# Substitutions in a minibinder against LptA

The target is the lipopolysaccharide export system protein LptA from Pseudomonadota.

Target sequence: MHTLKMGCYAALCAALLASPAHAEKADRDKPVNLEADMVTIDDIRKVSVYQGNVILSQGTLMLRADRVQATQNAEGLDTLSATGRPATFRQKLDGRDEFIDGFADRIEYNSVNSQLEMIGQAQLRRGSDELRGAQISYNANTEFYKVVGQPDAKTPAGRVRAVIRPKPRTDQPAEKP

Starting binder sequence: SLRITVDPPGGPDALRLLPEVLAVYAARNGRPLSREELRRIEREAERRLRRQGIDARVRISVR

All structures and outcomes here are computed predictions, untested by experiment.

## Candidate 1: L15F and L18Y

Problem: In the binder's helix, L15 packs against target L56 and L77, and L18 against target L34 and Y50. What happens if both become aromatic?

Solution: Predicted affinity is far lower, with no reliable binding position. The rings may be too bulky, though either could be responsible.

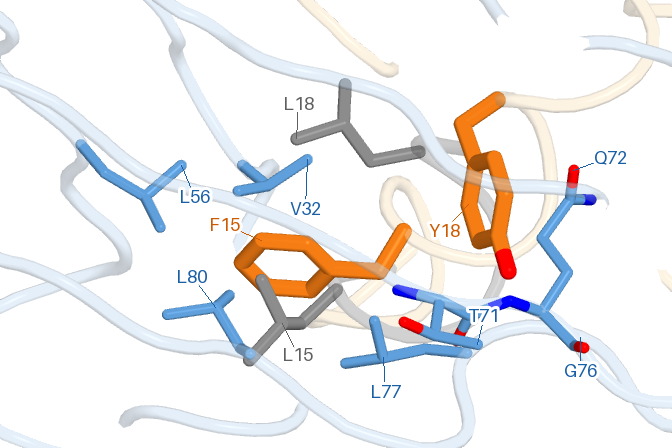
L15F and L18Y overlaid on the earlier pose near target L56 and L77, with old side chains gray, new ones orange and target residues blue. These views use one predicted model apiece and draw its polar contacts as dashes; some don't hold up in repeat predictions, and the text doesn't count them.

## Candidate 2: A23K

Problem: The binder's helical A23 makes no steady target contact. What does lysine do here?

Solution: This candidate is predicted to bind more tightly and becomes the current lead. K23 forms a salt bridge with target D43, which probably outweighs repulsion from nearby target K46.

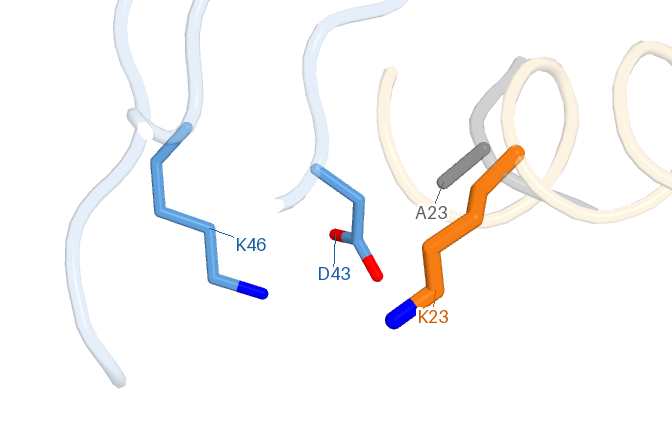
A23K beside target D43 and K46.

## Candidate 3: L15Q

Problem: In the current lead, L15 touches target L56, L77 and Y109. How does polar glutamine compare?

Solution: Modelled binding is much weaker, and the binder's placement is uncertain. An amide probably suits this hydrophobic patch poorly.

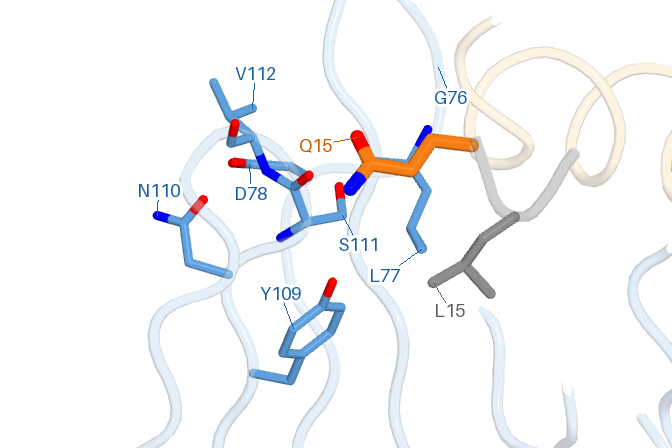
L15Q overlaid on the earlier pose near target L77 and Y109.

## Candidate 4: D13N and L22A

Problem: Binder loop residue D13 hydrogen-bonds to target Q58, while helical L22 contacts target L34, V39 and Y50. What follows from neutralizing one and shortening the other?

Solution: Predicted affinity is higher, making this the current lead. N13 keeps the hydrogen bond and packs against target R28. A22 retains only Y50, but binder Y25 now reaches V39, and binder R16 loses its salt bridge to target E75. Repacking may help, though neither substitution can be credited alone.

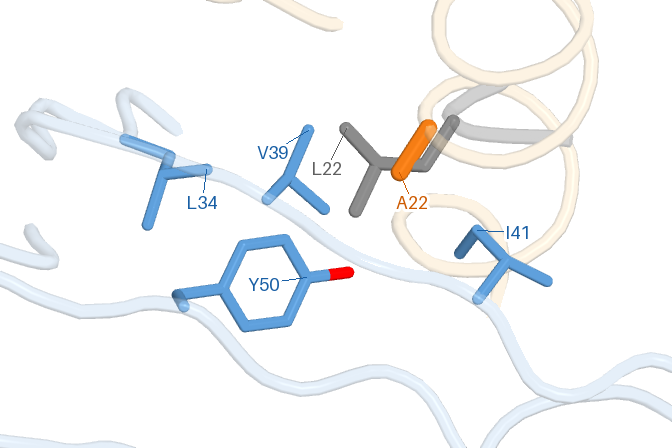
L22A among target L34, V39, I41 and Y50.

## Candidate 5: L15Q and R16D

Problem: Binder L15 contacts target V32, L56 and L77, and its helix neighbor R16 hydrogen-bonds to the L77 backbone. How do glutamine and aspartate fare?

Solution: The pair is predicted to destabilize the complex greatly, leaving no trustworthy pose. L15Q did this alone, so the effect of R16D is unclear.

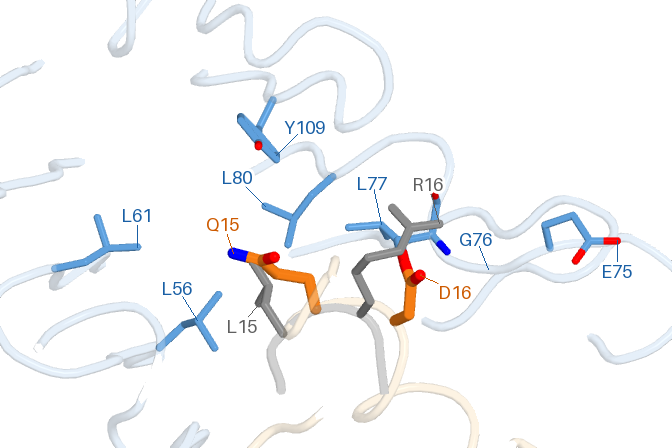
L15Q and R16D near target L56, E75 and L77.

## Candidate 6: R16D and P19F

Problem: Binder R16 lies against target L77, and helical P19 against target Q72 and L77. What if R16D accompanies a phenylalanine at 19?

Solution: The candidate is predicted to bind more weakly. D16 hydrogen-bonds to Q72 and the L77 backbone, while F19 leaves L77 and touches target I41, K46, S48 and Q72. Binder N13 loses target R28 and Q58, suggesting that a shifted helix offsets the gains.

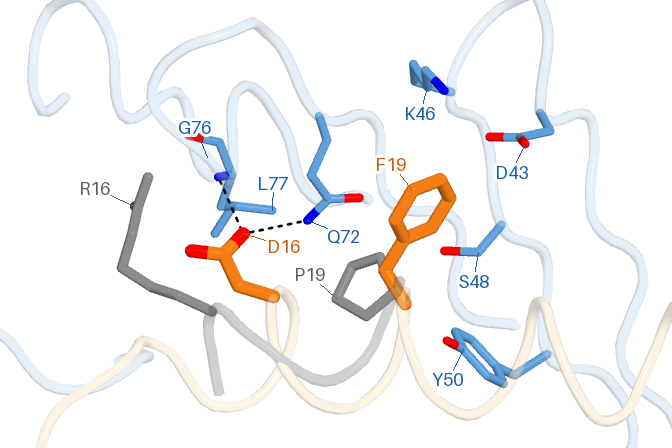
P19F and R16D near target K46, S48, Q72 and L77.

## Candidate 7: A14P

Problem: At the start of the binder's helix, A14 rests on target P31 and V32. What does proline change?

Solution: Predicted affinity falls sharply. P14 keeps V32 but loses P31, suggesting that this spot needs alanine's small size.

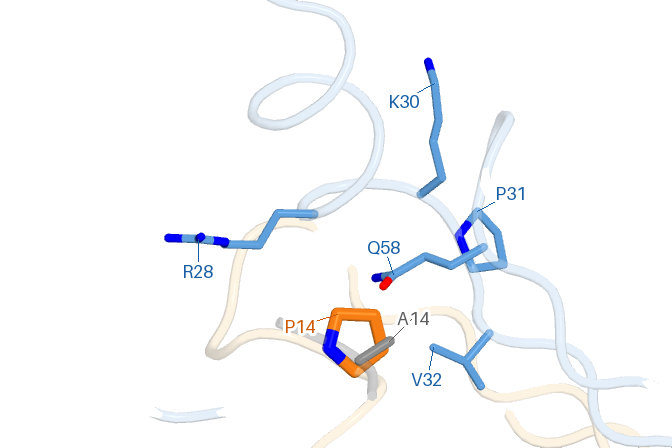
A14P beside target P31 and V32.

## Candidate 8: L18Q

Problem: The binder's helical L18 packs against target L34 and Y50. What is the effect of glutamine?

Solution: Much weaker binding is predicted, with no dependable arrangement of the complex. These nonpolar surfaces probably need a hydrophobic partner.

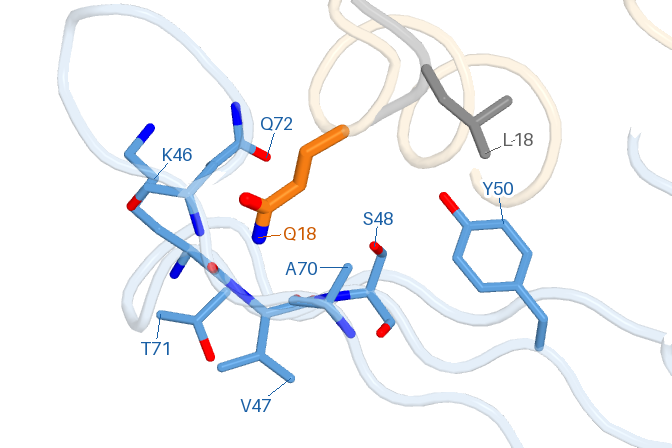
L18Q overlaid on the earlier pose near target S48 and Y50.

## Candidate 9: D7E

Problem: D7, on the binder's first strand, touches target P31. Does a longer acid matter?

Solution: The substitution is predicted to destabilize the complex strongly. E7 still touches P31, while binder A14 no longer does. That modest change hardly explains so large an effect.

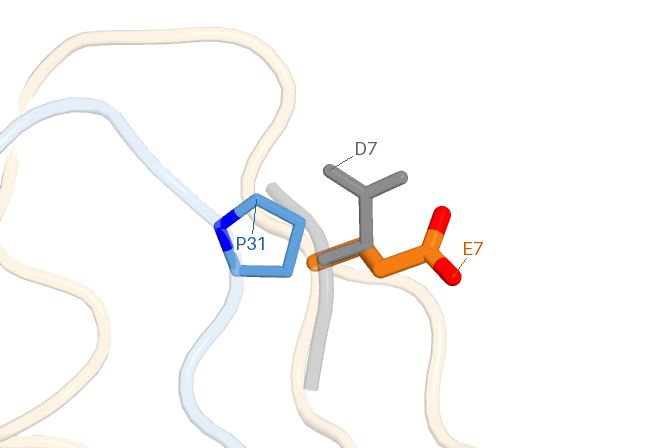
D7E beside target P31.

## Candidate 10: L18A

Problem: What happens when binder L18, against target L34 and Y50, shrinks to alanine?

Solution: Predicted affinity is far lower, and the pose is unresolved. Together with L18Q, this suggests that the position needs both hydrophobicity and reach.

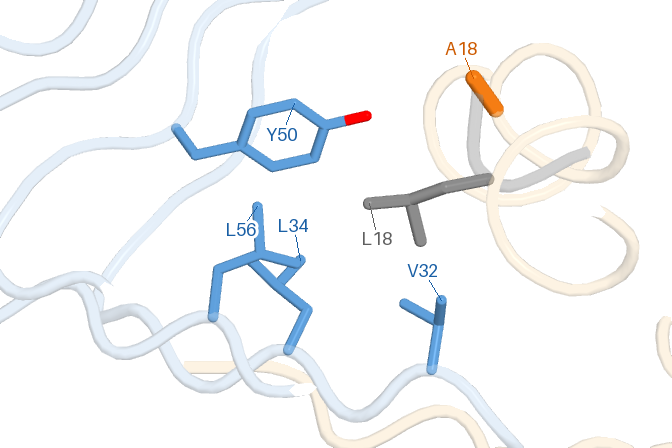
L18A overlaid on the earlier pose near target L34 and Y50.

## Candidate 11: D7N and K23L

Problem: Binder D7 touches target P31, while K23 packs against target I41 and pairs with target D43. What if both lose their charge?

Solution: This candidate is predicted to bind far more weakly. N7 and L23 keep the packing, but the salt bridge disappears. That loss plausibly contributes, although position 7 is also sensitive.

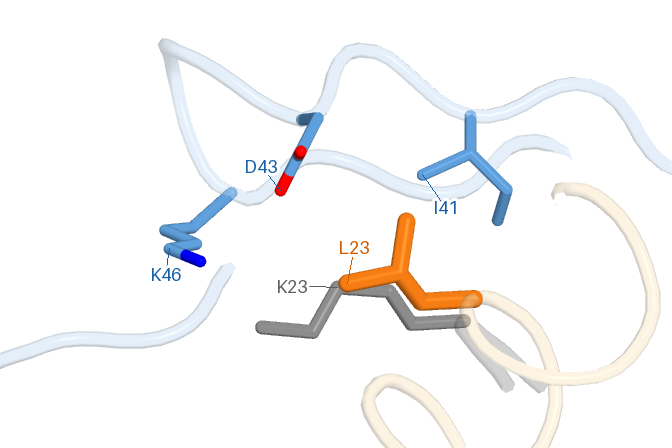
K23L near target I41, D43 and K46.

## Candidate 12: L15Q

Problem: Binder L15 lies against target V32, L56 and L77. How does L15Q alone fare now that the current lead carries N13 and A22?

Solution: Again, predicted binding weakens greatly and no convincing placement emerges. The apparent need for a hydrophobic side chain persists.

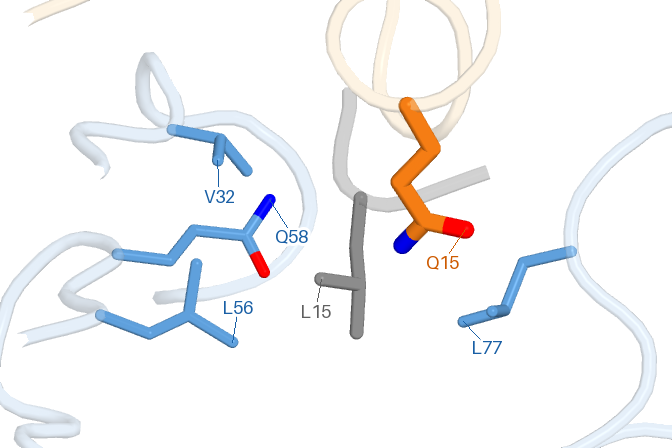
L15Q overlaid on the earlier pose near target V32, L56 and L77.

## Candidate 13: A14L

Problem: Binder A14 contacts target P31 and V32. What does a larger hydrophobic residue do?

Solution: A large drop in affinity is predicted. L14 keeps only V32, and binder N13 trades target R28 and Q58 for target D78 and S111. The added bulk probably displaces the binder's loop.

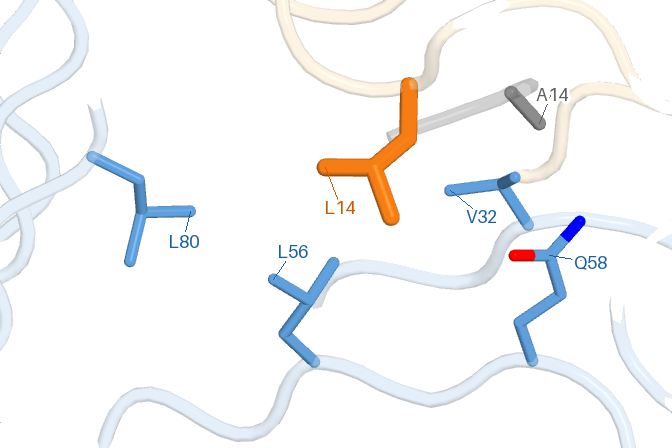
A14L near target V32, L56 and Q58, with the old binder overlaid on the new pose.

## Candidate 14: L2F

Problem: On the binder's first strand, L2 touches target V39 and forms a backbone hydrogen bond with target A36. How does phenylalanine compare?

Solution: It is predicted to stabilize the complex, and this candidate becomes the current lead. F2 keeps the hydrogen bond and spreads across target L34, A36, D37, M38 and V39, so broader packing likely explains the gain. Binder R16 also regains its salt bridge to target E75.

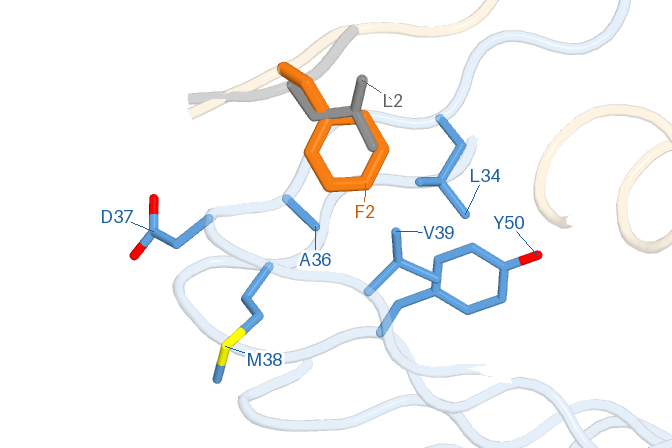
L2F against target L34, A36, D37, M38 and V39.

## Candidate 15: N13Y and K23N

Problem: Binder N13 engages target R28 and Q58, and K23 contacts target I41 and D43. What do tyrosine and asparagine bring?

Solution: Predicted affinity is much lower, with no credible pose. Tyrosine may crowd the loop, and asparagine cannot form a salt bridge, but their effects are inseparable here.

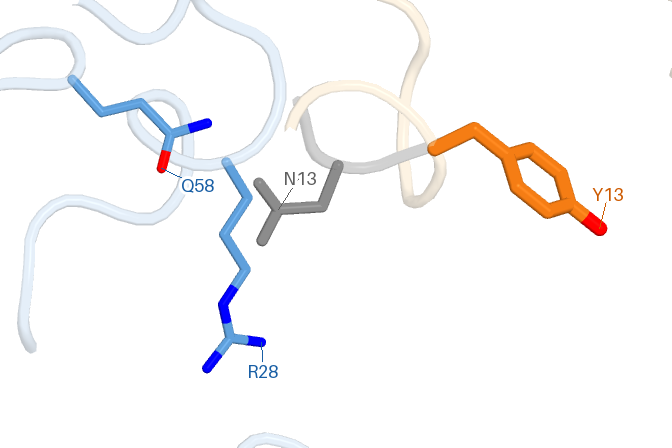
N13Y overlaid on the earlier pose near target R28 and Q58.

## Candidate 16: N13A

Problem: Binder N13 packs against target R28 and hydrogen-bonds to target Q58. What if it becomes alanine?

Solution: The binder is predicted to bind much more weakly. A13 only grazes R28 and loses the hydrogen bond, which probably helps anchor the loop.

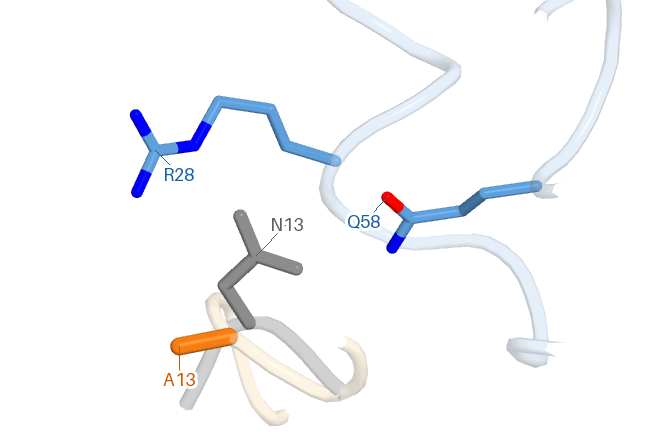
N13A near target R28 and Q58.

## Candidate 17: T5I

Problem: T5, on the binder's first strand, touches and hydrogen-bonds to target N33. What does isoleucine change?

Solution: Predicted affinity is about the same, so the current lead stays. I5 packs against N33 without the hydrogen bond, which therefore seems dispensable.

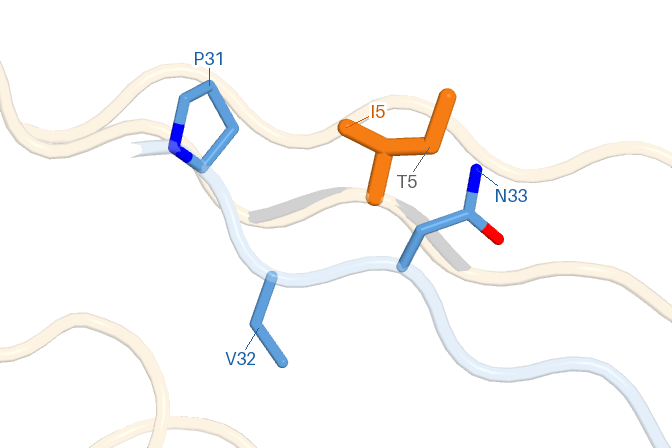
T5I beside target N33.

## Candidate 18: R16K

Problem: Binder R16 forms a salt bridge with target E75 and hydrogen bonds with target S111 and the E75 and L77 backbones. How does lysine compare?

Solution: Modelled binding is essentially unchanged, and R16 is retained. K16 loses E75 but keeps the bonds to L77 and S111, suggesting that the salt bridge adds little.

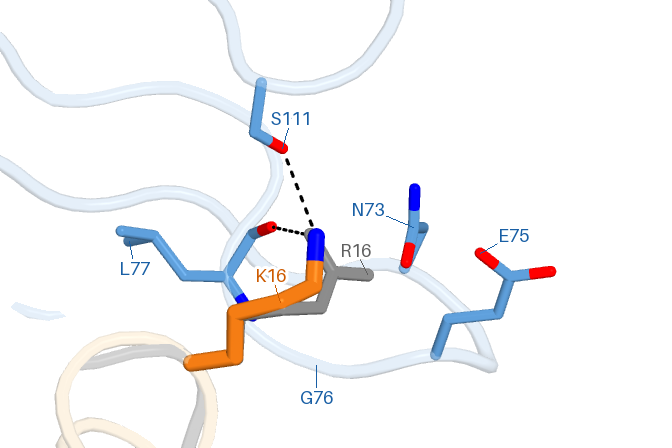
R16K near target E75, L77 and S111.

## Candidate 19: P19G

Problem: Binder P19 sits against target Q72 and L77. What happens with glycine?

Solution: The substitution is predicted to destabilize the complex severely. G19 merely brushes target S48 and Y50, and binder N13 loses target R28 and Q58. Losing proline's compact, rigid ring may let the helix shift.

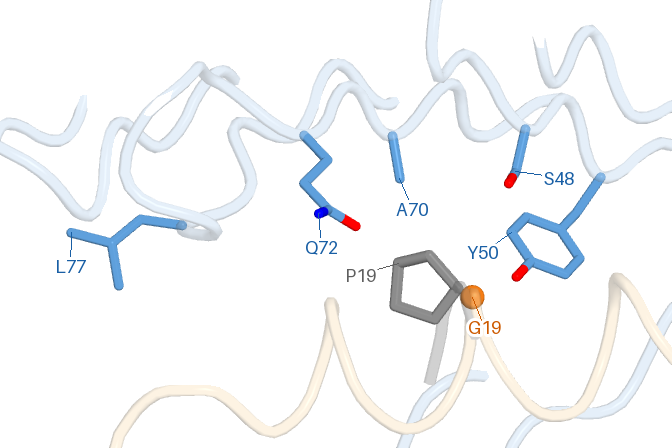
P19G near target S48, Y50, Q72 and L77.

## What LptA wants from a binder

Candidate 14, carrying L2F, D13N, L22A and A23K, is the best overall. It is predicted to bind far more tightly than the starting design, with a confidently modelled interface.

Final binder sequence: SFRITVDPPGGPNALRLLPEVAKVYAARNGRPLSREELRRIEREAERRLRRQGIDARVRISVR

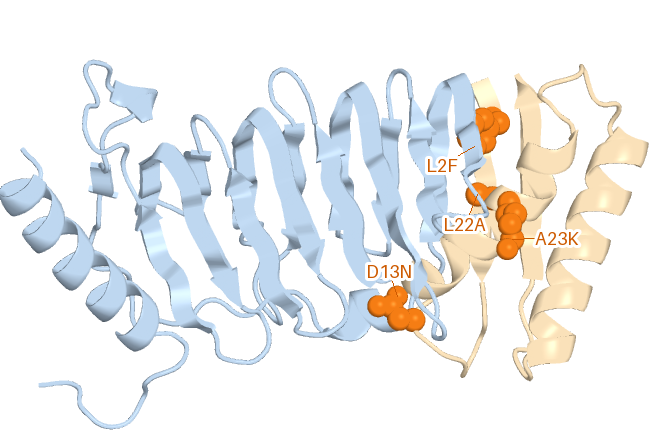
The final complex, with the target pale blue, the binder pale orange and the substituted side chains as orange spheres.

The predictions favor a binder strand whose residues 2, 4 and 6 pair through the backbone with target A36, L34 and V32, with an aromatic ring at position 2. In the helix, they favor leucines at 15 and 18 against the target's hydrophobic surface, alanine at 14 and proline at 19. Alanine suffices at 22, at least alongside N13.

The preferred polar residues are a short hydrogen-bonding side chain at binder position 13 for target Q58, aspartate at 7, and lysine at 23 for target D43. Position 16 accepts arginine or lysine, and position 5 threonine or isoleucine.

The predictions argue against glutamine at 15 or 18, aromatics at both together, alanine at 13 or 18, larger residues at 14, glutamate at 7 and glycine at 19. Both candidates that replace K23 are also predicted to bind far more weakly, though each carries another substitution.